Designing a minibinder against the periplasmic mercuric transport protein

The binder covers one face of a helix and the neighbouring loops on its target, the periplasmic component of the mercuric transport protein from Pseudomonadota. Much of this surface consists of small or nonpolar side chains, including a pair of cysteines, bordered by a positively charged lysine and arginine.

Target sequence: MKIKWAAMVLLFFGSVTSYAAEADQTVVFDVQKMTCATCPIAVRTAIRRVDGVKSVRVSFEDKSAVVTFDPSTTSTAVIAKASTDVGFPATARVSE

Starting binder, 63 residues long: PPYSKEEVEEVLRPFLEAIKKKVDRGGSPEAEKLYLDFAENVKENPEQAPAAKIIVEDLEKEN

A model of the two together, with the target as the first chain:
Amino acid sequence: MKIKWAAMVLLFFGSVTSYAAEADQTVVFDVQKMTCATCPIAVRTAIRRVDGVKSVRVSFEDKSAVVTFDPSTTSTAVIAKASTDVGFPATARVSE
Amino acid sequence: PPYSKEEVEEVLRPFLEAIKKKVDRGGSPEAEKLYLDFAENVKENPEQAPAAKIIVEDLEKEN
């Protein structure tokens, strides 16, 4: 009756799923000085070198970079600095 | 700090050579044009000279 229930409860709970929720974050960065069609290659290269970055999608038309990263390994500040250091000042766009 | 014109030229020289070598070995002429446009952009934005160095390093790693 209740005992069978208690055995199942051990597995839940839900706490394990919250660790799975340490999944990658995706943040949009506004990138300055992206004035040439090849500039996205440089921005992408700089950001991909950051440990913990999983993917980078740079849009020349939007002057932006969409970055997916592991928040336990890196942060938006680190990523923005990487782009800034190669001459493309980047600012994380606030996601609401 | 900002790069002088001489420093920019020193960075761009190996960049342009690496791109020319890639094209000579069967690279895309369209890609060459894009990289030349980037070189012109660095002349106007000298703080982007480090980006040229990174691109050369990546060109050497591509297989």

All structures and binding effects described here are computed predictions, and experiments might show something different.

The starting binder meets the target with its second and third helices. From helix 2, Leu34, Tyr35, Phe38 and Asn41 cover the target between Thr35 and Ala42. From helix 3, Pro50, Ala51 and Ile54 gather around target Val86, Ile55 rests on target Ala42, and Gln48 hydrogen bonds to the target's loops. Binder Glu47 and Glu57 form salt bridges with target Lys33 and Arg49, respectively. Each variant mutates the working design, meaning the best binder so far, and is compared with it.

L34I/F38H is predicted to weaken binding. In the working design, binder Leu34 lies against target Thr38 and shares a backbone hydrogen bond with it, while binder Phe38 covers target Cys36, Thr38 and Ala42. The variant cannot be placed reliably on the target, so its contacts are unknown. A smaller, more polar histidine may cover this patch poorly, but the effects of the two mutations cannot be separated.

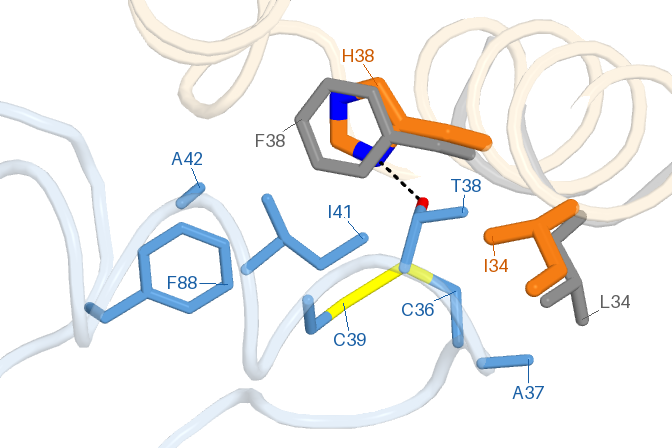
L34I/F38H near target Cys36, Thr38, Ile41 and Ala42, with old side chains in gray, new ones in orange and target residues in blue. Here and below, any dashes link polar atoms that lie close in one sampled model; a bond that most other predictions lack is treated as absent in the text.

D37Q lowers the predicted binding strength. Binder Asp37, in helix 2, only grazes target Cys36, and glutamine lengthens the side chain while removing its charge. No dependable bound structure emerges, and so slight a starting contact does not explain the loss.

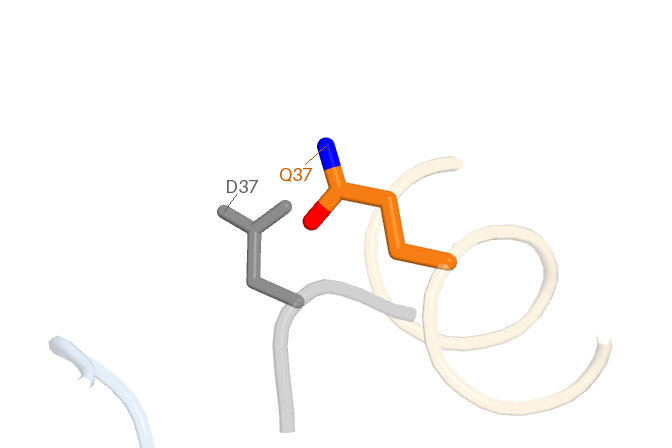
D37Q overlaid on the working design's pose, with no target residue near enough to show.

With Y35R/I54E, binding is expected to weaken. Binder Tyr35 rests on target Ile41, and binder Ile54 sits among target Thr45, Ala46, Arg49 and Val86. The variant's position is uncertain. Glutamate could in principle pair with that arginine, but both mutations bring charge into packed sites, where shedding water is probably costly. The starting binder remains the working design.

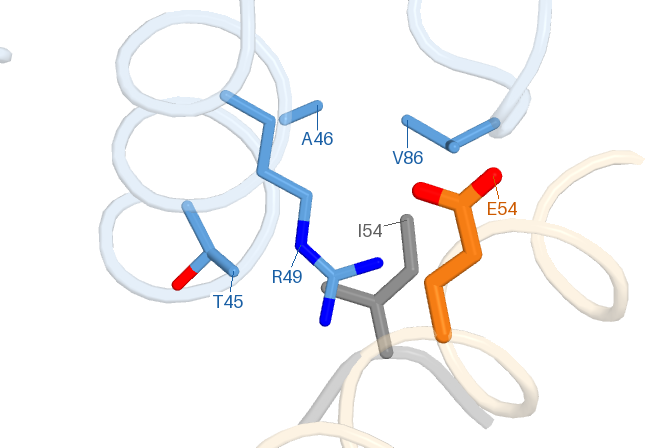
I54E superimposed on the working design's pose, beside target Thr45, Ala46, Arg49 and Val86.

N41H/I55L is predicted to strengthen binding. Binder Asn41 hydrogen bonds to target Thr35 and touches Cys36. Histidine gives up that bond and lies against target Thr35, Cys36 and Cys39. In helix 3, binder Leu55 keeps the contact with target Ala42 and also reaches Thr45. Broader packing may outweigh the lost hydrogen bond, though either mutation could be responsible. Both enter the working design.

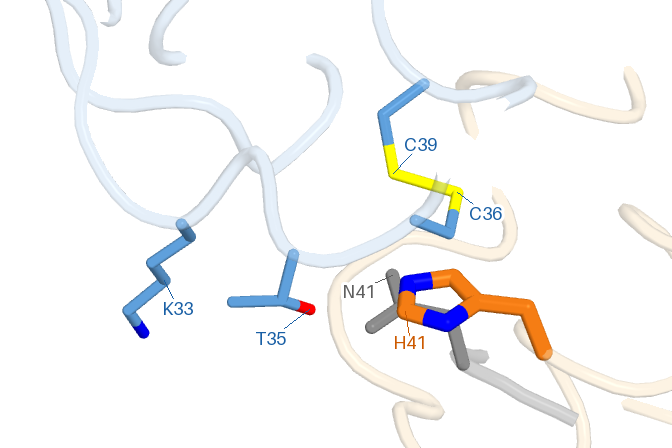
N41H with target Lys33, Thr35, Cys36 and Cys39.

F38Q/Q48H/A51F sharply weakens predicted binding. Binder Phe38 by now spans target Cys36, Thr38, Cys39, Ala42 and Phe88. Binder Gln48 hydrogen bonds to the backbone of target Lys33 and Gly87, and binder Ala51 sits against target Val86. Without a trustworthy model of the new complex, several causes are plausible: loss of the aromatic ring at 38, altered hydrogen bond geometry at 48, or crowding at 51. None of these mutations is kept.

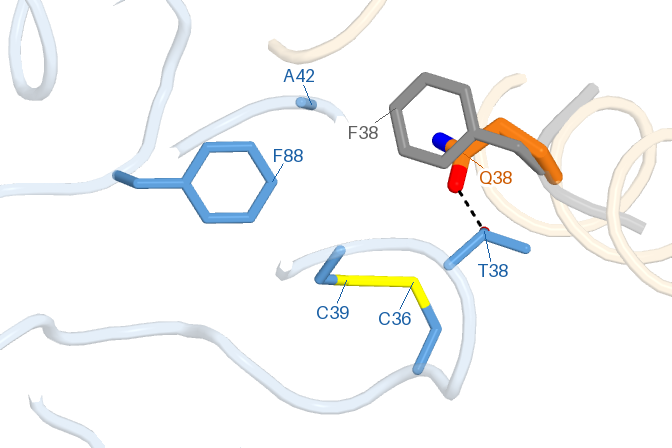
F38Q among target Cys36, Thr38, Cys39, Ala42 and Phe88.

For Q48K/P50Q/I54V, the prediction is weaker binding. Binder Lys48 still bonds to the backbone of target Lys33 but loses the bond to Gly87. Binder Gln50 touches target Val86, as proline does, while the shorter Val54 keeps target Thr45 and Arg49 but no longer reaches Ala46 or Val86. Binder Phe38 and His41 also lose some packing, including that with target Cys39. The interface appears to loosen along both helices, and the variant is set aside.

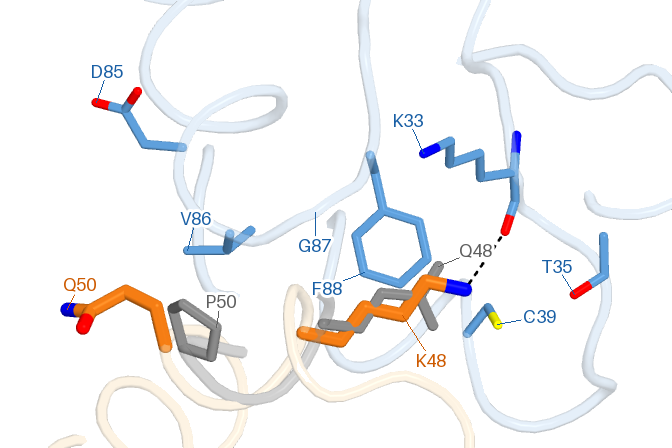
Q48K/P50Q near target Lys33, Val86, Gly87 and Phe88.

A51E/L55M is predicted to weaken binding greatly. It puts a longer, charged side chain where binder Ala51 meets target Val86, and a more flexible one where binder Leu55 meets target Ala42 and Thr45. The new contacts cannot be established. A carboxylate against valine is a likely liability, although methionine may contribute, and the working design stays as it is.

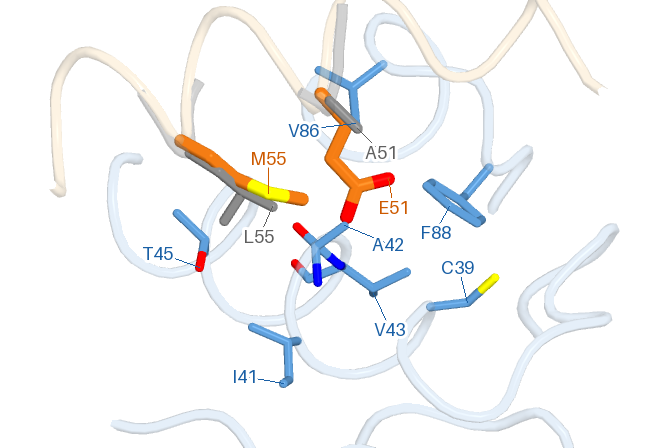
A51E/L55M laid over the working design's pose, with target Ala42, Thr45, Val86 and Phe88.

A large loss in predicted binding follows H41T/P50L/A51S. Binder His41 covers target Thr35, Cys36 and Cys39, while binder Pro50 and Ala51 share target Val86. The variant has no well-defined placement and is dropped. Threonine may be too short to stand in for the histidine ring, and serine adds a hydroxyl beside a nonpolar surface, but the proline replacement could also matter.

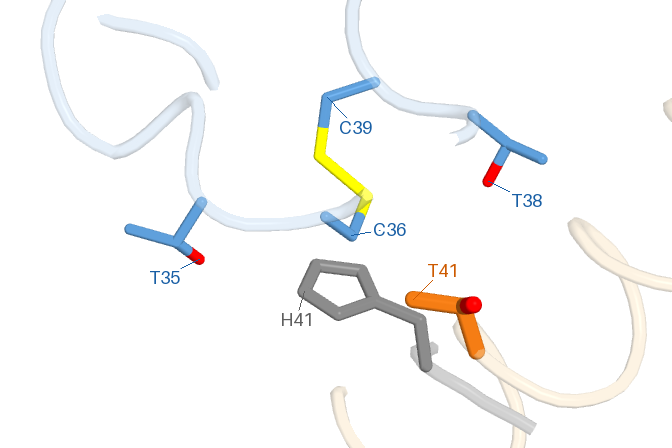
H41T beside target Thr35, Cys36, Thr38 and Cys39.

H41F/A51M is expected to make binding much weaker. Phenylalanine removes the polar ring nitrogens beside the target's cysteines, and methionine adds bulk where alanine meets target Val86. The bound arrangement is again unresolved, and neither mutation is retained. Every replacement of binder Ala51, whether aromatic, charged, polar or aliphatic, accompanies a large loss. This suggests a tight nonpolar site, although none is tested alone.

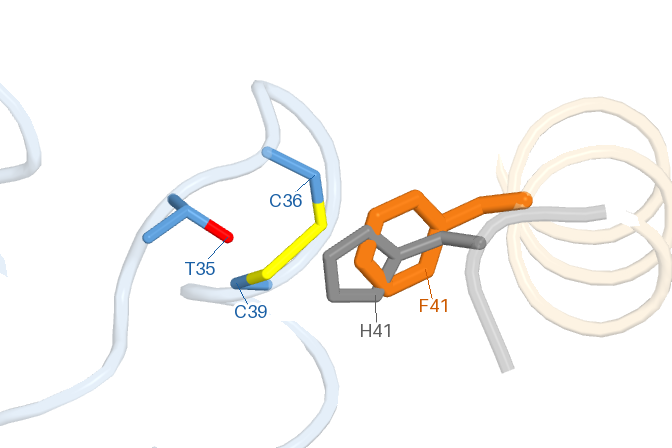
H41F next to target Thr35, Cys36 and Cys39.

D37S/P50I is predicted to weaken binding. Binder position 37 only brushes target Thr38 with either side chain, and binder Ile50 keeps proline's contact with target Val86. Binder Leu55 even gains a contact with target Ile41, so the contacts do not account for the result. Proline may help shape the start of helix 3, where its rigid ring is readily accommodated. The working design is unchanged.

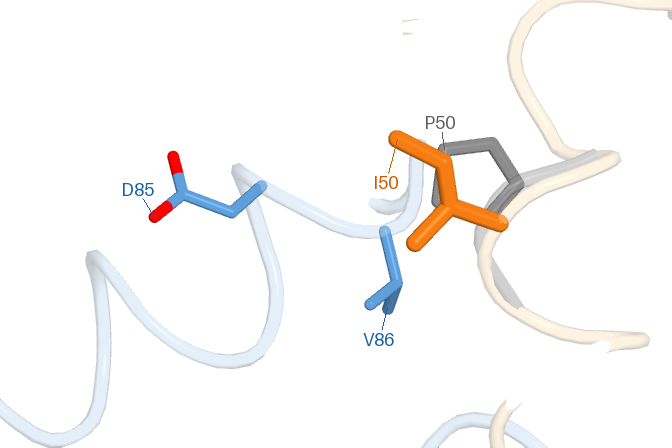
P50I with target Asp85 and Val86.

P14E/I54L strengthens binding in the prediction. Binder position 14, in helix 1, has no lasting contact with the target before or after. Binder Leu54 retains target Ala46, Arg49 and Val86 but leaves Thr45. Elsewhere, binder Phe38 loses target Thr38, and binder Lys61 comes near the similarly charged target Arg49. These changes offer no clear reason for a gain. Leucine's shape may fit better, or replacing a proline may steady helix 1. Both mutations are carried forward.

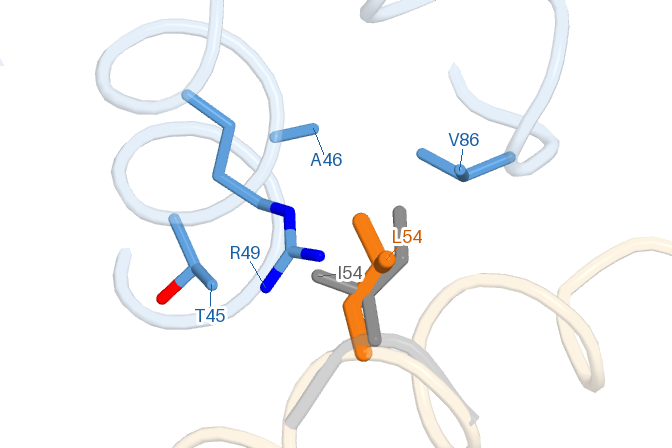
I54L among target Thr45, Ala46, Arg49 and Val86.

With K22W/L34I/D37Q, binding is predicted to strengthen. Binder position 22, in helix 1, makes no consistent target contact with either residue, and binder Ile34 touches target Thr38 and Ile41 just as leucine does. The visible difference is that binder Gln37 packs against target Thr38, which aspartate scarcely reaches. Yet D37Q alone is unfavorable in the starting binder, and L34I appears in an earlier losing pair, so any benefit from them probably depends on the surrounding sequence. This variant becomes the working design.

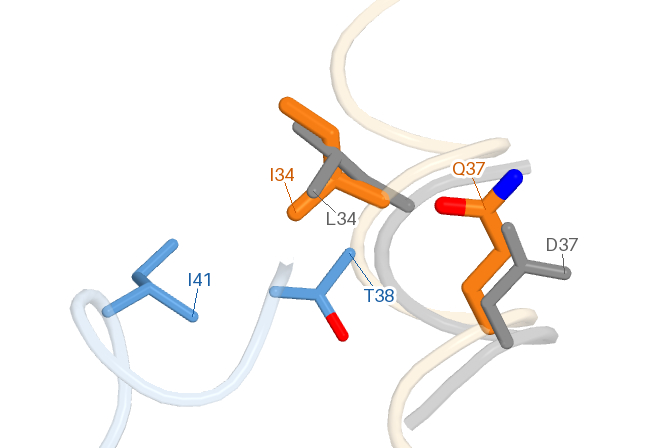
L34I/D37Q beside target Thr38 and Ile41.

Q37T/Q48I causes a steep fall in predicted binding. Binder Thr37 maintains the contact with target Thr38. Binder Ile48 still lies against target Gly87 and Phe88, but its hydrocarbon side chain cannot make glutamine's hydrogen bonds to the backbone of target Lys33 and Gly87. Binder Ile34 also loses target Ile41, and binder Asp58 loses a salt bridge to target Arg49, although binder His41 gains a hydrogen bond to target Thr35. The missing backbone bonds are a plausible cause, consistent with the other replacements of Gln48. Both glutamines stay.

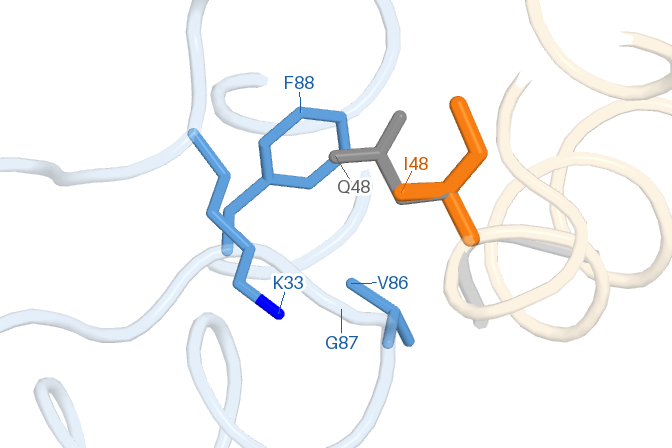
Q48I near target Lys33, Val86, Gly87 and Phe88.

I34L/P50G is expected to weaken binding. Where binder Ile34 packs against target Thr38 and Ile41, leucine merely skims Thr38. Binder Gly50, lacking proline's ring, hardly meets target Val86, and binder Leu54 loses that valine too. Thinner packing, perhaps with added flexibility from glycine, could explain the decline. The variant is not kept.

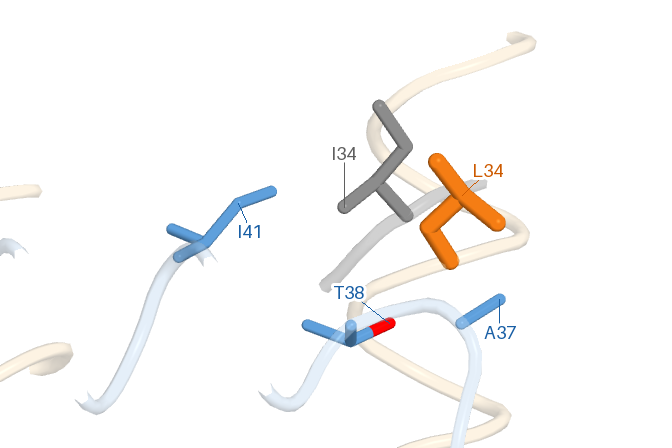
I34L with target Ala37, Thr38 and Ile41.

A31M is predicted to strengthen binding. Binder Ala31, in helix 2, has no persistent target contact, whereas the longer methionine just reaches target Ile41. As the only mutation, it earns the credit and joins the working design. It may extend the nonpolar edge of the interface, though so light a touch is a tentative explanation.

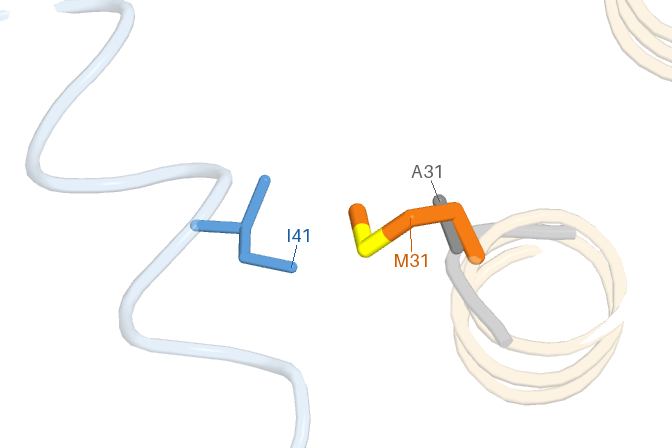
A31M beside target Ile41.

For K21D/A39P, the computed result is stronger binding. Neither binder position, 21 in helix 1 or 39 in helix 2, engages the target steadily before or after. However, binder Ile34 gains packing with target Ala37 and a backbone hydrogen bond to Thr38, and binder Leu55 gains target Ile41. Meanwhile binder Phe38 loses target Cys39 and Ala42, and binder Leu54 loses a backbone hydrogen bond to target Arg49. Proline may bend helix 2 and reseat the interface, but its effect is not isolated. Both mutations are kept.

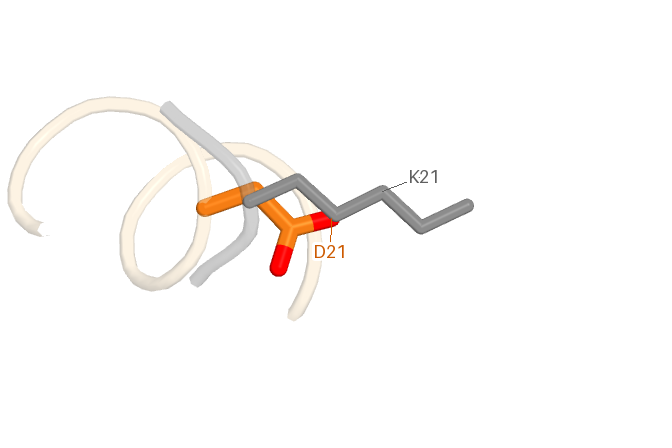
K21D, with no target residue close enough to appear.

This variant is the best overall. It carries P14E/K21D/K22W/A31M/L34I/D37Q/A39P/N41H/I54L/I55L, has a confidently modelled interface, and is predicted to bind far more strongly than the starting binder.

Final sequence: PPYSKEEVEEVLREFLEAIKDWVDRGGSPEMEKIYLQFPEHVKENPEQAPAAKLLVEDLEKEN

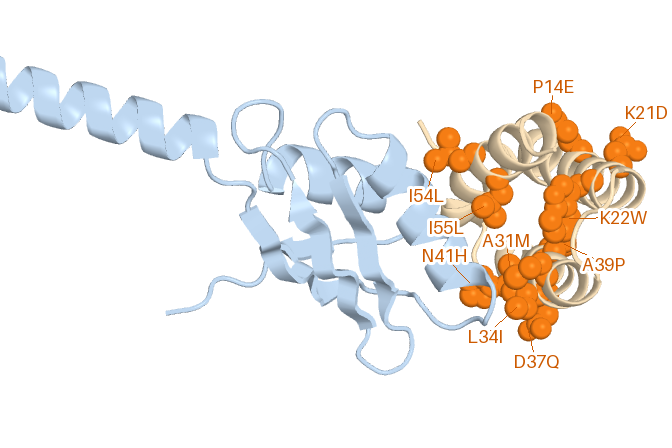
The whole final complex, with the target in pale blue, the binder in pale orange and side chains that differ from the start as orange spheres.

The predictions favor a binder with a closely fitted, largely nonpolar centre. On binder helix 2, this means an aliphatic Ile34 against target Ala37 and Thr38, an aromatic Tyr35 on target Ile41 with Met31 nearby, an aromatic Phe38 over target Cys36, Thr38 and Phe88, and the polar ring of His41 beside the target's cysteines. On binder helix 3, compact Pro50 and Ala51 cover target Val86, while Leu54 and Leu55 lie along the target helix.

The favored polar groups have specific partners. The amide of binder Gln48 bonds to the backbone of target Lys33 and Gly87, and binder Asp58 bonds to target Thr45. Binder Glu47 and Glu57 pair with target Lys33 and Arg49, although no variant tests these acidic residues. Since most mutations come in groups, the cautions are provisional: the predictions favor avoiding charge at binder positions 35, 51 and 54, polar replacements for Phe38, extra bulk at 51, a shorter side chain at 54, and the loss of Gln48 or Pro50.